# Side-chain changes in a nanobody directed at E_1r26

The target is E_1r26: MARPSNVKPSPHVIKSLEELREATASNRISVIVFTHPDSKRSKEIKEKLKKLAEEFPDVDIYLVDTSTNPEAREWYNITSVPTFVIEKGGEPLGEVKGPDIDKLRETLDELLARLEHHHHHH

The starting nanobody, numbered sequentially rather than by an antibody scheme: QVQLQESGGGLVQAGGSLRLSCAASGSTSSIRGMGWYRQAPGKQRELVAAIINSGITAYANSVKGRFTISRDNAANTVYLQMNSLKPEDTAVYYCNVRLKGEGYLAPPYWGQGTQVTVSS

Backbone model:
């Protein structure tokens, strides 16, 4: 059974570790984007993340500002920003360090293709 | 390497309490965090509660206010105090450990599990 929950395409801003953990427990792929307001590279990726959200409607994107979410930063052991963490059902699937949106897109394409192939029965 | 010894599971009536323990041994100075997960028959394993070295904790929504994770001052044992137990808390409870210096994708070290059964 496939249904898009919440057809809103924009990244969702996370305000606490508890909120993050609840959000990423879903059966959809979650991309967690760790940022910092003083990081120019983190600011640069925001427009690209909006585009990415439109390209991958089956993926949820969450923004976590490490300056206001130190517990999430520590929980995920984030040592540099931006960092992208990819989860499904709370299980780690991937990590991309640095502002490399192209690598993130490539990783998502591979993960989605692998999961779609694995669950298809012909 | 780290070895985990879980204890404290059992049969309890709804509304009752249990306290689970997980003692770590071996290379315990390398531990970054410890947690409790549970798996009921036919369901996926889910986080119940976890604590990292700094004392930061996280809980599943289904257990907030009823379960409390705590850590021994020696930092080698974690406990899960489970109050107001419900039949839906019935599961095998697993302790796990994550180590310093391992990447996000590294699997945690798991204990063998302890059965918790809550009767109505």
């Amino acid at each position: 059974m496939a249904r898009p929950s919440n057809v809103k395409p924009s990244p969702h801003v996370i305000k606490s570790l508890e909120e993050l953990r609840e959000a990423t427990a879903s059966n959809r792929i979650s991309v967690i984007v760790f940022t910092h307001p003083d990081s120019k590279r983190s600011k640069e990726i925001k427009e690209k993340l909006k585009k990415l959200a439109e390209e991958f409607p089956d993926v949820d994107i969450y923004l976590v500002d490490t300056s206001t979410n130190p517990e999430a930063r520590e929980w995920y052991n984030i040592t540099s920003v931006p960092t992208f963490v990819i989860e499904k059902g709370g299980e780690p699937l991937g990590e991309v360090k640095g502002p490399d949106i192209d690598k993130l897109r490539e990783t998502l394409d591979e993960l989605l293709a692998r999961l779609e192939h694995h669950h298809h029965h012909h | 390497q780290v070895q985990l010894q879980e204890s404290g599971g059992g049969l309890v009536q709804a509304g009752g309490s249990l306290r689970l323990s997980c003692a770590a041994s071996g290379s315990t100075s390398s531990i970054r965090g410890m947690g409790w997960y549970r798996q009921a028959p036919g369901k996926q394993r889910e986080l119940v509660a976890a604590i990292i070295n700094s004392g930061i904790t996280a809980y599943a929504n289904s257990v907030k206010g009823r379960f409390t994770i705590s850590r021994d001052n020696a930092a080698n044992t974690v406990y899960l105090q489970m109050n107001s137990l419900k039949p839906e808390d019935t599961a095998v409870y697993y302790c796990n450990v994550r180590l310093k210096g391992e990447g996000y994708l590294a699997p945690p070290y798991w204990g063998q599990g302890t059965q918790v059964t809550v009767s109505s």

Nothing here has been measured; both the structures and the effects on binding are computational predictions.

(1) The first design combines T28I in the binder's CDR1 with P108S in CDR3, replacing residues that make no steady contact with the target. The pair is likely an improvement and becomes the current lead. Neither new residue holds a contact, but binder Y37 and G101 gain hydrogen bonds to target G90 and N77, respectively. The benefit may come indirectly through loop shape, and cannot be assigned to either change.

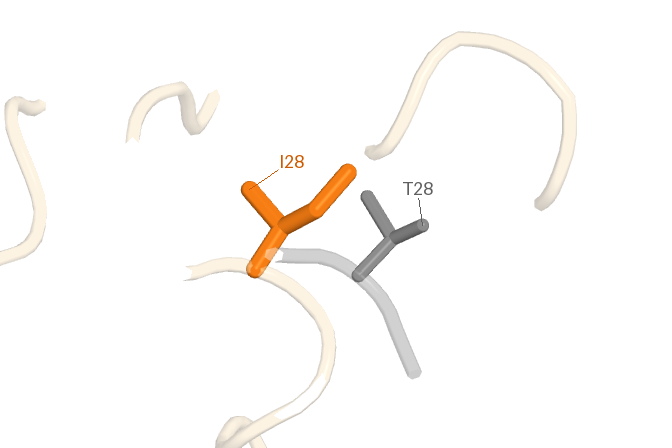
T28I, with the old side chain gray and the new one orange; target residues, blue in close-ups, are too distant to appear here. Here and below, any dashes link polar atoms that lie close in one sampled model; the discussion ignores those that don't recur across predictions.

(2) R32S removes a CDR1 arginine that hydrogen-bonds to the target backbone at E74 and W75 and rests against N77. Predicted binding is severely impaired, and the change is dropped. Serine finds no stable partner, probably because it is too short to reach the backbone that arginine engages.

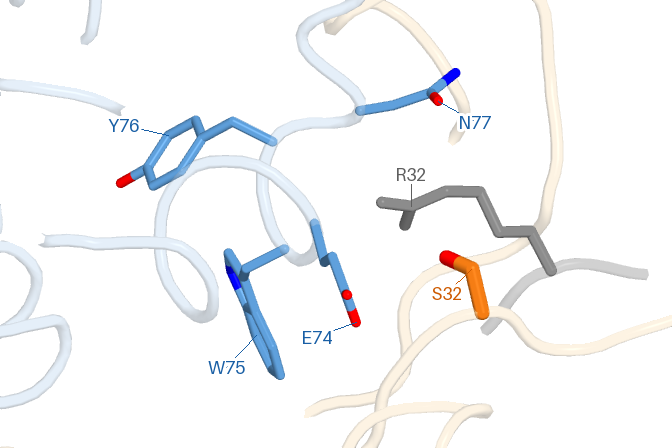
R32S beside target E74, W75, Y76 and N77.

(3) L105T shortens a CDR3 residue lying against target G94 and E95. When it is applied, contact with the target should weaken, so the current lead stands. Threonine keeps G94 but gives up E95, a loss of surface that plausibly matters in this sequence background.

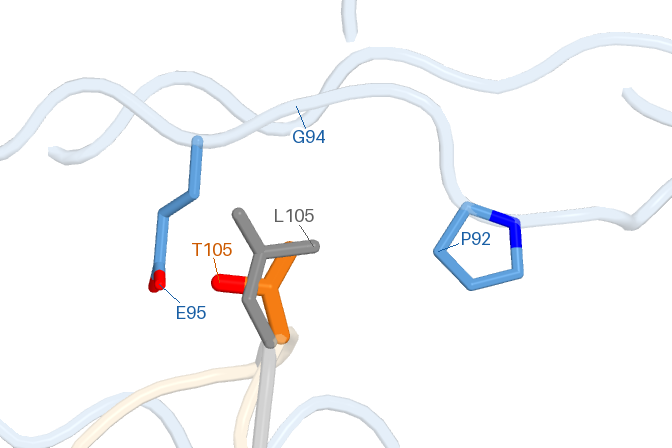
L105T with target P92, G94 and E95.

(4) L105Y replaces the same leucine, over target G94 and E95, with an aromatic residue. In silico, this should lower affinity, and leucine stays. Tyrosine covers target P92 through E95 and hydrogen-bonds to the backbone of L93 and G94, but binder Y37, Q44 and R98 lose their contacts with target G90, K88 and P92. The ring may fit locally at the expense of the neighboring interface.

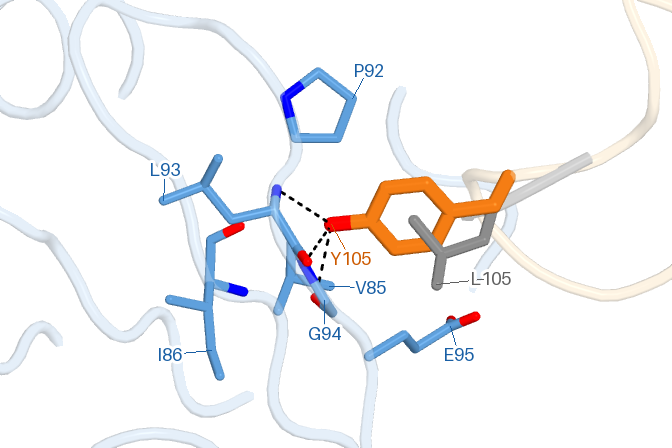
L105Y with target V85, I86, P92, L93, G94 and E95.

(5) R32H, I52M and R98W alter all three CDRs. In the current lead, R32 bonds to the backbone of target E74 and W75, I52 lies against those same residues, and R98 touches target P92. With these changes, predicted binding comes out far weaker, and none is kept. The binder cannot be placed with confidence, so no contacts reveal which change is responsible.

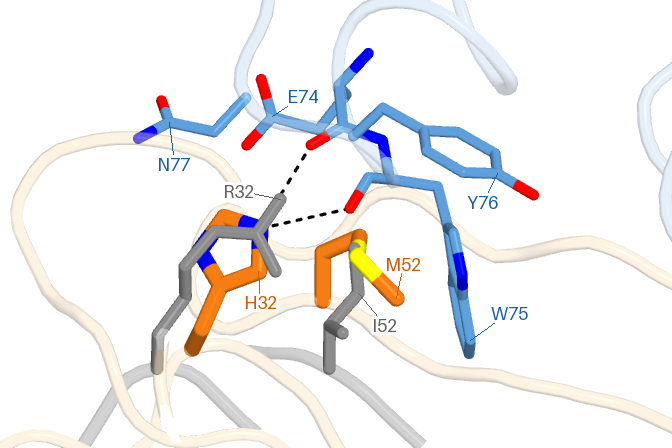
R32H and I52M with target E74, W75, Y76 and N77.

(6) R32D is combined with G101S and A106G in CDR3. R32 engages target E74, W75 and N77, the G101 backbone bonds to target N77, and A106 has no steady partner. The combination is likely a setback and is discarded. D32 and S101 hold no contacts, G106 only grazes target P92, and binder G103 also loses its backbone bond to N77. Reduced attachment around that asparagine may explain the result.

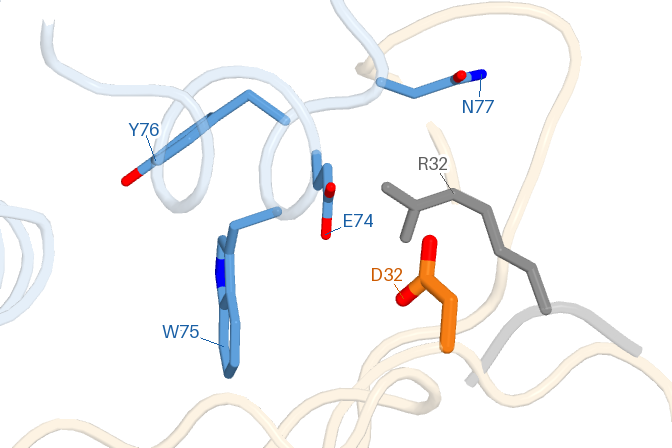
R32D with target E74, W75, Y76 and N77.

(7) R32D and A106G now accompany L105T, replacing the arginine at target E74, W75 and N77, the unengaged alanine, and the leucine over target G94 and E95. Modelled binding is improved, and all three enter the current lead. D32 brushes target N77, T105 rests on G94, and G106 grazes P92. Elsewhere, binder Y37 moves its hydrogen bond from target G90 to R21, binder L47 meets R21, and the backbone of binder Y59 bonds to target E18, while contacts with target K88 and E91 are lost. Since L105T alone is unfavorable, as is the other design containing R32D and A106G, the effects appear to depend on context, perhaps through a small adjustment toward the helix bearing R21.

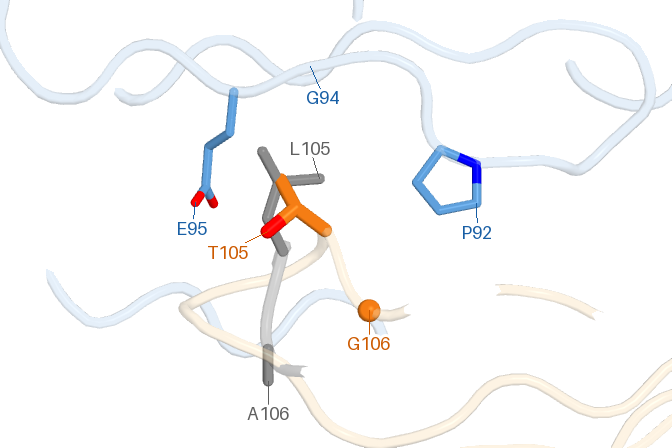
L105T and A106G with target P92, G94 and E95.

(8) Y104F and T105L change adjacent CDR3 residues. Y104 hydrogen-bonds to target R21 and E87 and nestles among Y76, V85, E87 and P92, while T105 touches target G94. When both are applied, predicted binding weakens sharply, and the current lead is retained. F104 leaves the tyrosine's site for target E95, while L105 meets Y76, P92 and E95. The hydroxyl probably holds the ring in place, although this design does not isolate it.

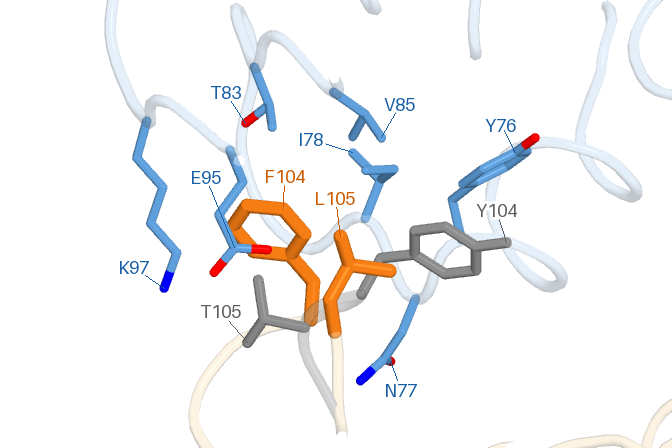
Y104F and T105L, with the old binder laid onto the new pose, among target Y76, N77, I78, T83, V85, E95 and K97.

(9) N53S in CDR2 and G101S in CDR3 replace residues with no steady target contact in the current lead. In silico, the pair should lower affinity, and it is set aside. Neither serine engages the target. Binder Y37, L47 and A58 all lose target R21, which may outweigh gains at target E91 and P92; the contacts do not show how the changes cause this.

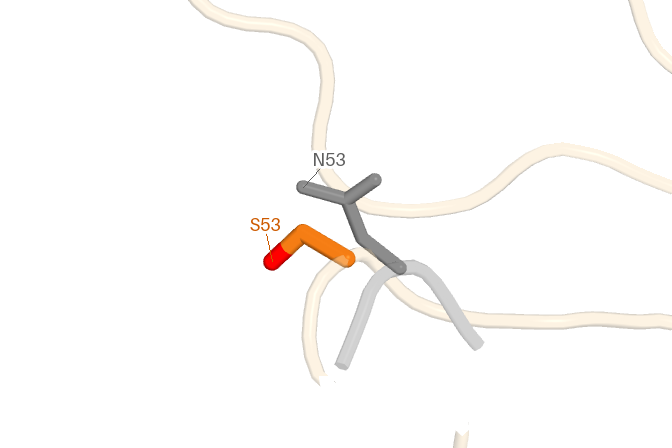
N53S, with no target residue near enough to draw.

(10) S54Y and Y59F in CDR2 are joined by S108G in CDR3. S54 hydrogen-bonds to target E74, the Y59 backbone bonds to target E18, and S108 lightly touches target E91. With these changes, computed binding comes out far weaker than for the current lead, which remains. No reliable pose emerges. Tyrosine may be too bulky at position 54, but its effect cannot be separated from the others.

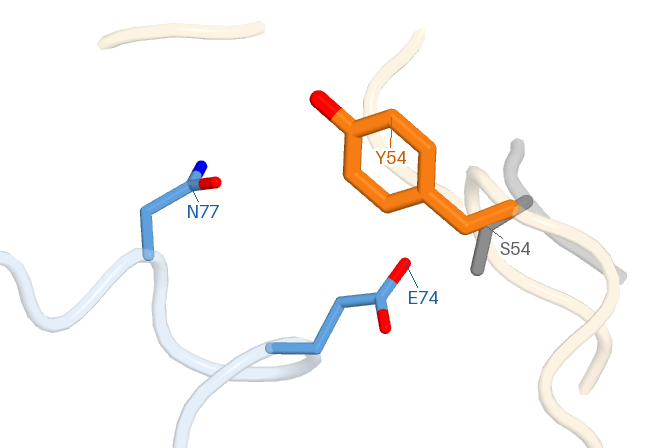
S54Y, laid onto the earlier design's pose, with target E74 and N77.

(11) R98T, G103R and Y104T all fall in CDR3. R98 rests on target P92, G103 skims target N77 and E95, and Y104 fills the site between target R21, Y76, V85, E87 and P92. This design is likely a major setback and is not carried forward. Its placement on the target is uncertain. Loss of the aromatic ring is a plausible cause, consistent with design 8, though either other change could contribute.

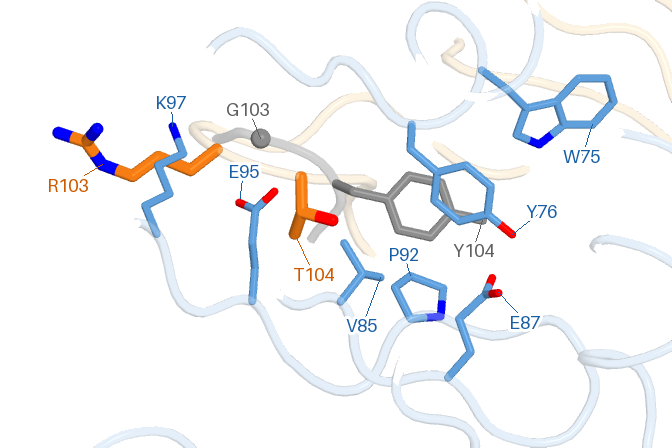
Y104T and G103R, laid onto the earlier design's pose, with target W75, Y76, V85, E87, P92, E95 and K97.

(12) S108G alone removes the serine that grazes target E91. Predicted binding is greatly impaired, so serine stays. No dependable pose is found, which so faint a contact hardly explains. Both proline and serine support a bound pose, suggesting that glycine makes this end of CDR3 too flexible. This change could also suffice to explain design 10.

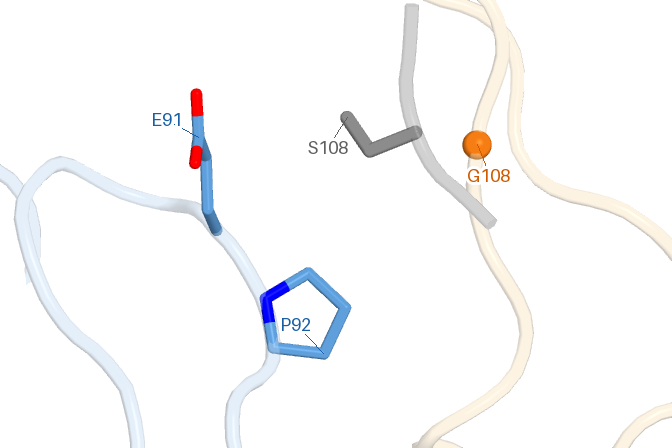
S108G with target E91 and P92.

(13) G33E adds an acidic side chain at a CDR1 glycine with no steady target contact. When it is applied, binding is expected to strengthen greatly, and this design becomes the current lead. E33 forms a salt bridge with target R21 and both hydrogen-bonds to and lies against target W75. Binder Y37 loses its bond to R21, and binder I52 its contact with target E74. Glutamate apparently more than repays those losses, having the charge to complement the arginine and the length to reach the tryptophan as well.

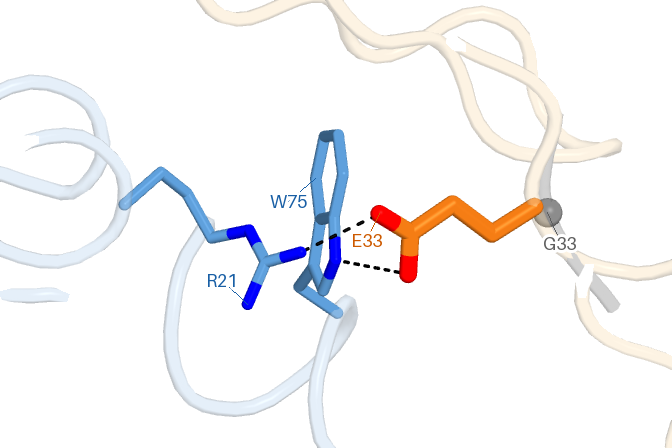
G33E with target R21 and W75.

(14) Y59G strips the side chain from the CDR2 residue whose backbone bonds to target E18. In silico, this should lower affinity, and tyrosine is kept. G59 scarcely reaches E18, and binder N61 loses its backbone bond to target E22. The tyrosine probably steadies the segment that presents these backbone groups.

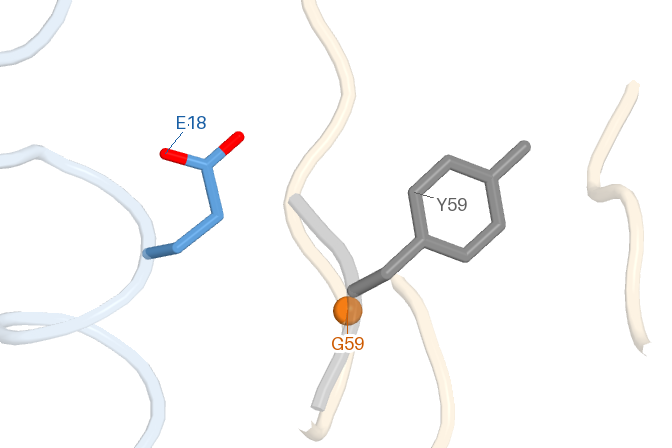
Y59G with target E18.

(15) E33I puts a branched hydrophobic residue in place of the glutamate engaging target R21 and W75. With it, predicted binding comes out far weaker, and the current lead stands. The pose shifts: I33 lies against target L93, while binder I56, A58 and N61 lose contacts with target W75, R21 and E22. Taken with the result for glycine, this suggests that position 33 needs glutamate's polar interactions and that bulk alone is no substitute.

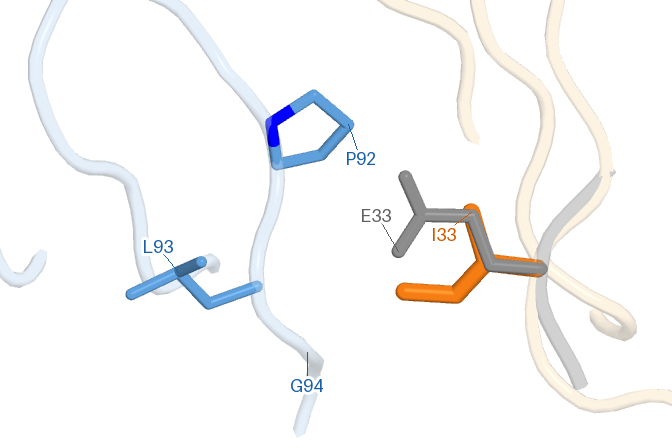
E33I, with the old binder laid onto the new pose, beside target P92, L93 and G94.

The best design overall is design 13, which carries T28I, R32D, G33E, L105T, A106G and P108S. Its interface is modelled confidently, and it is predicted to bind far better than the starting nanobody.

Its sequence is: QVQLQESGGGLVQAGGSLRLSCAASGSISSIDEMGWYRQAPGKQRELVAAIINSGITAYANSVKGRFTISRDNAANTVYLQMNSLKPEDTAVYYCNVRLKGEGYTGPSYWGQGTQVTVSS

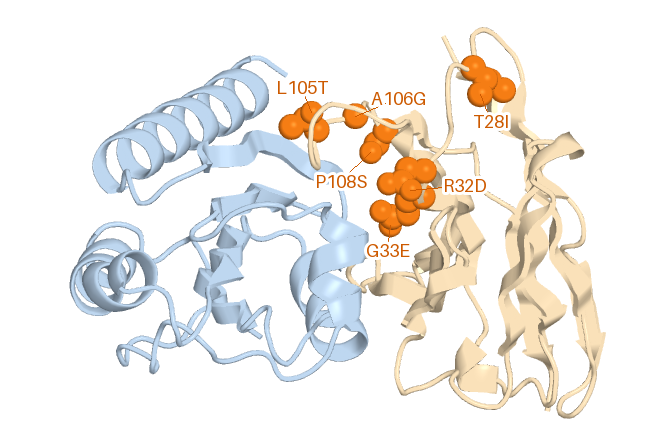
The final complex, with the target pale blue, the binder pale orange and side chains that differ from the start as orange spheres.

The predictions favor a binder that engages target R21 and W75 together. Glutamate at binder position 33 does this and gives the clearest gain from a single change. Tyrosine is favored at 104, where it hydrogen-bonds to target R21 and E87 and sets its ring against Y76, V85 and P92. In CDR2, the small or aliphatic A50, I52, I56 and A58 surround target W75, while the hydroxyl of S54 bonds to target E74. The backbones of binder Y59 and N61 hold target E18 and E22, and the positive charge of binder K64 also pairs with E18. Framework residues Y37, Q44, L47 and W110 extend the interface, as does binder R98 on target P92.

The predictions also favor keeping binder D32, T105 and G106 as a set. They argue against isoleucine at 33, glycine at 59 or 108, and, in the background tested, tyrosine at 105. Replacing Y104 looks unfavorable too, although that evidence comes only from combined changes.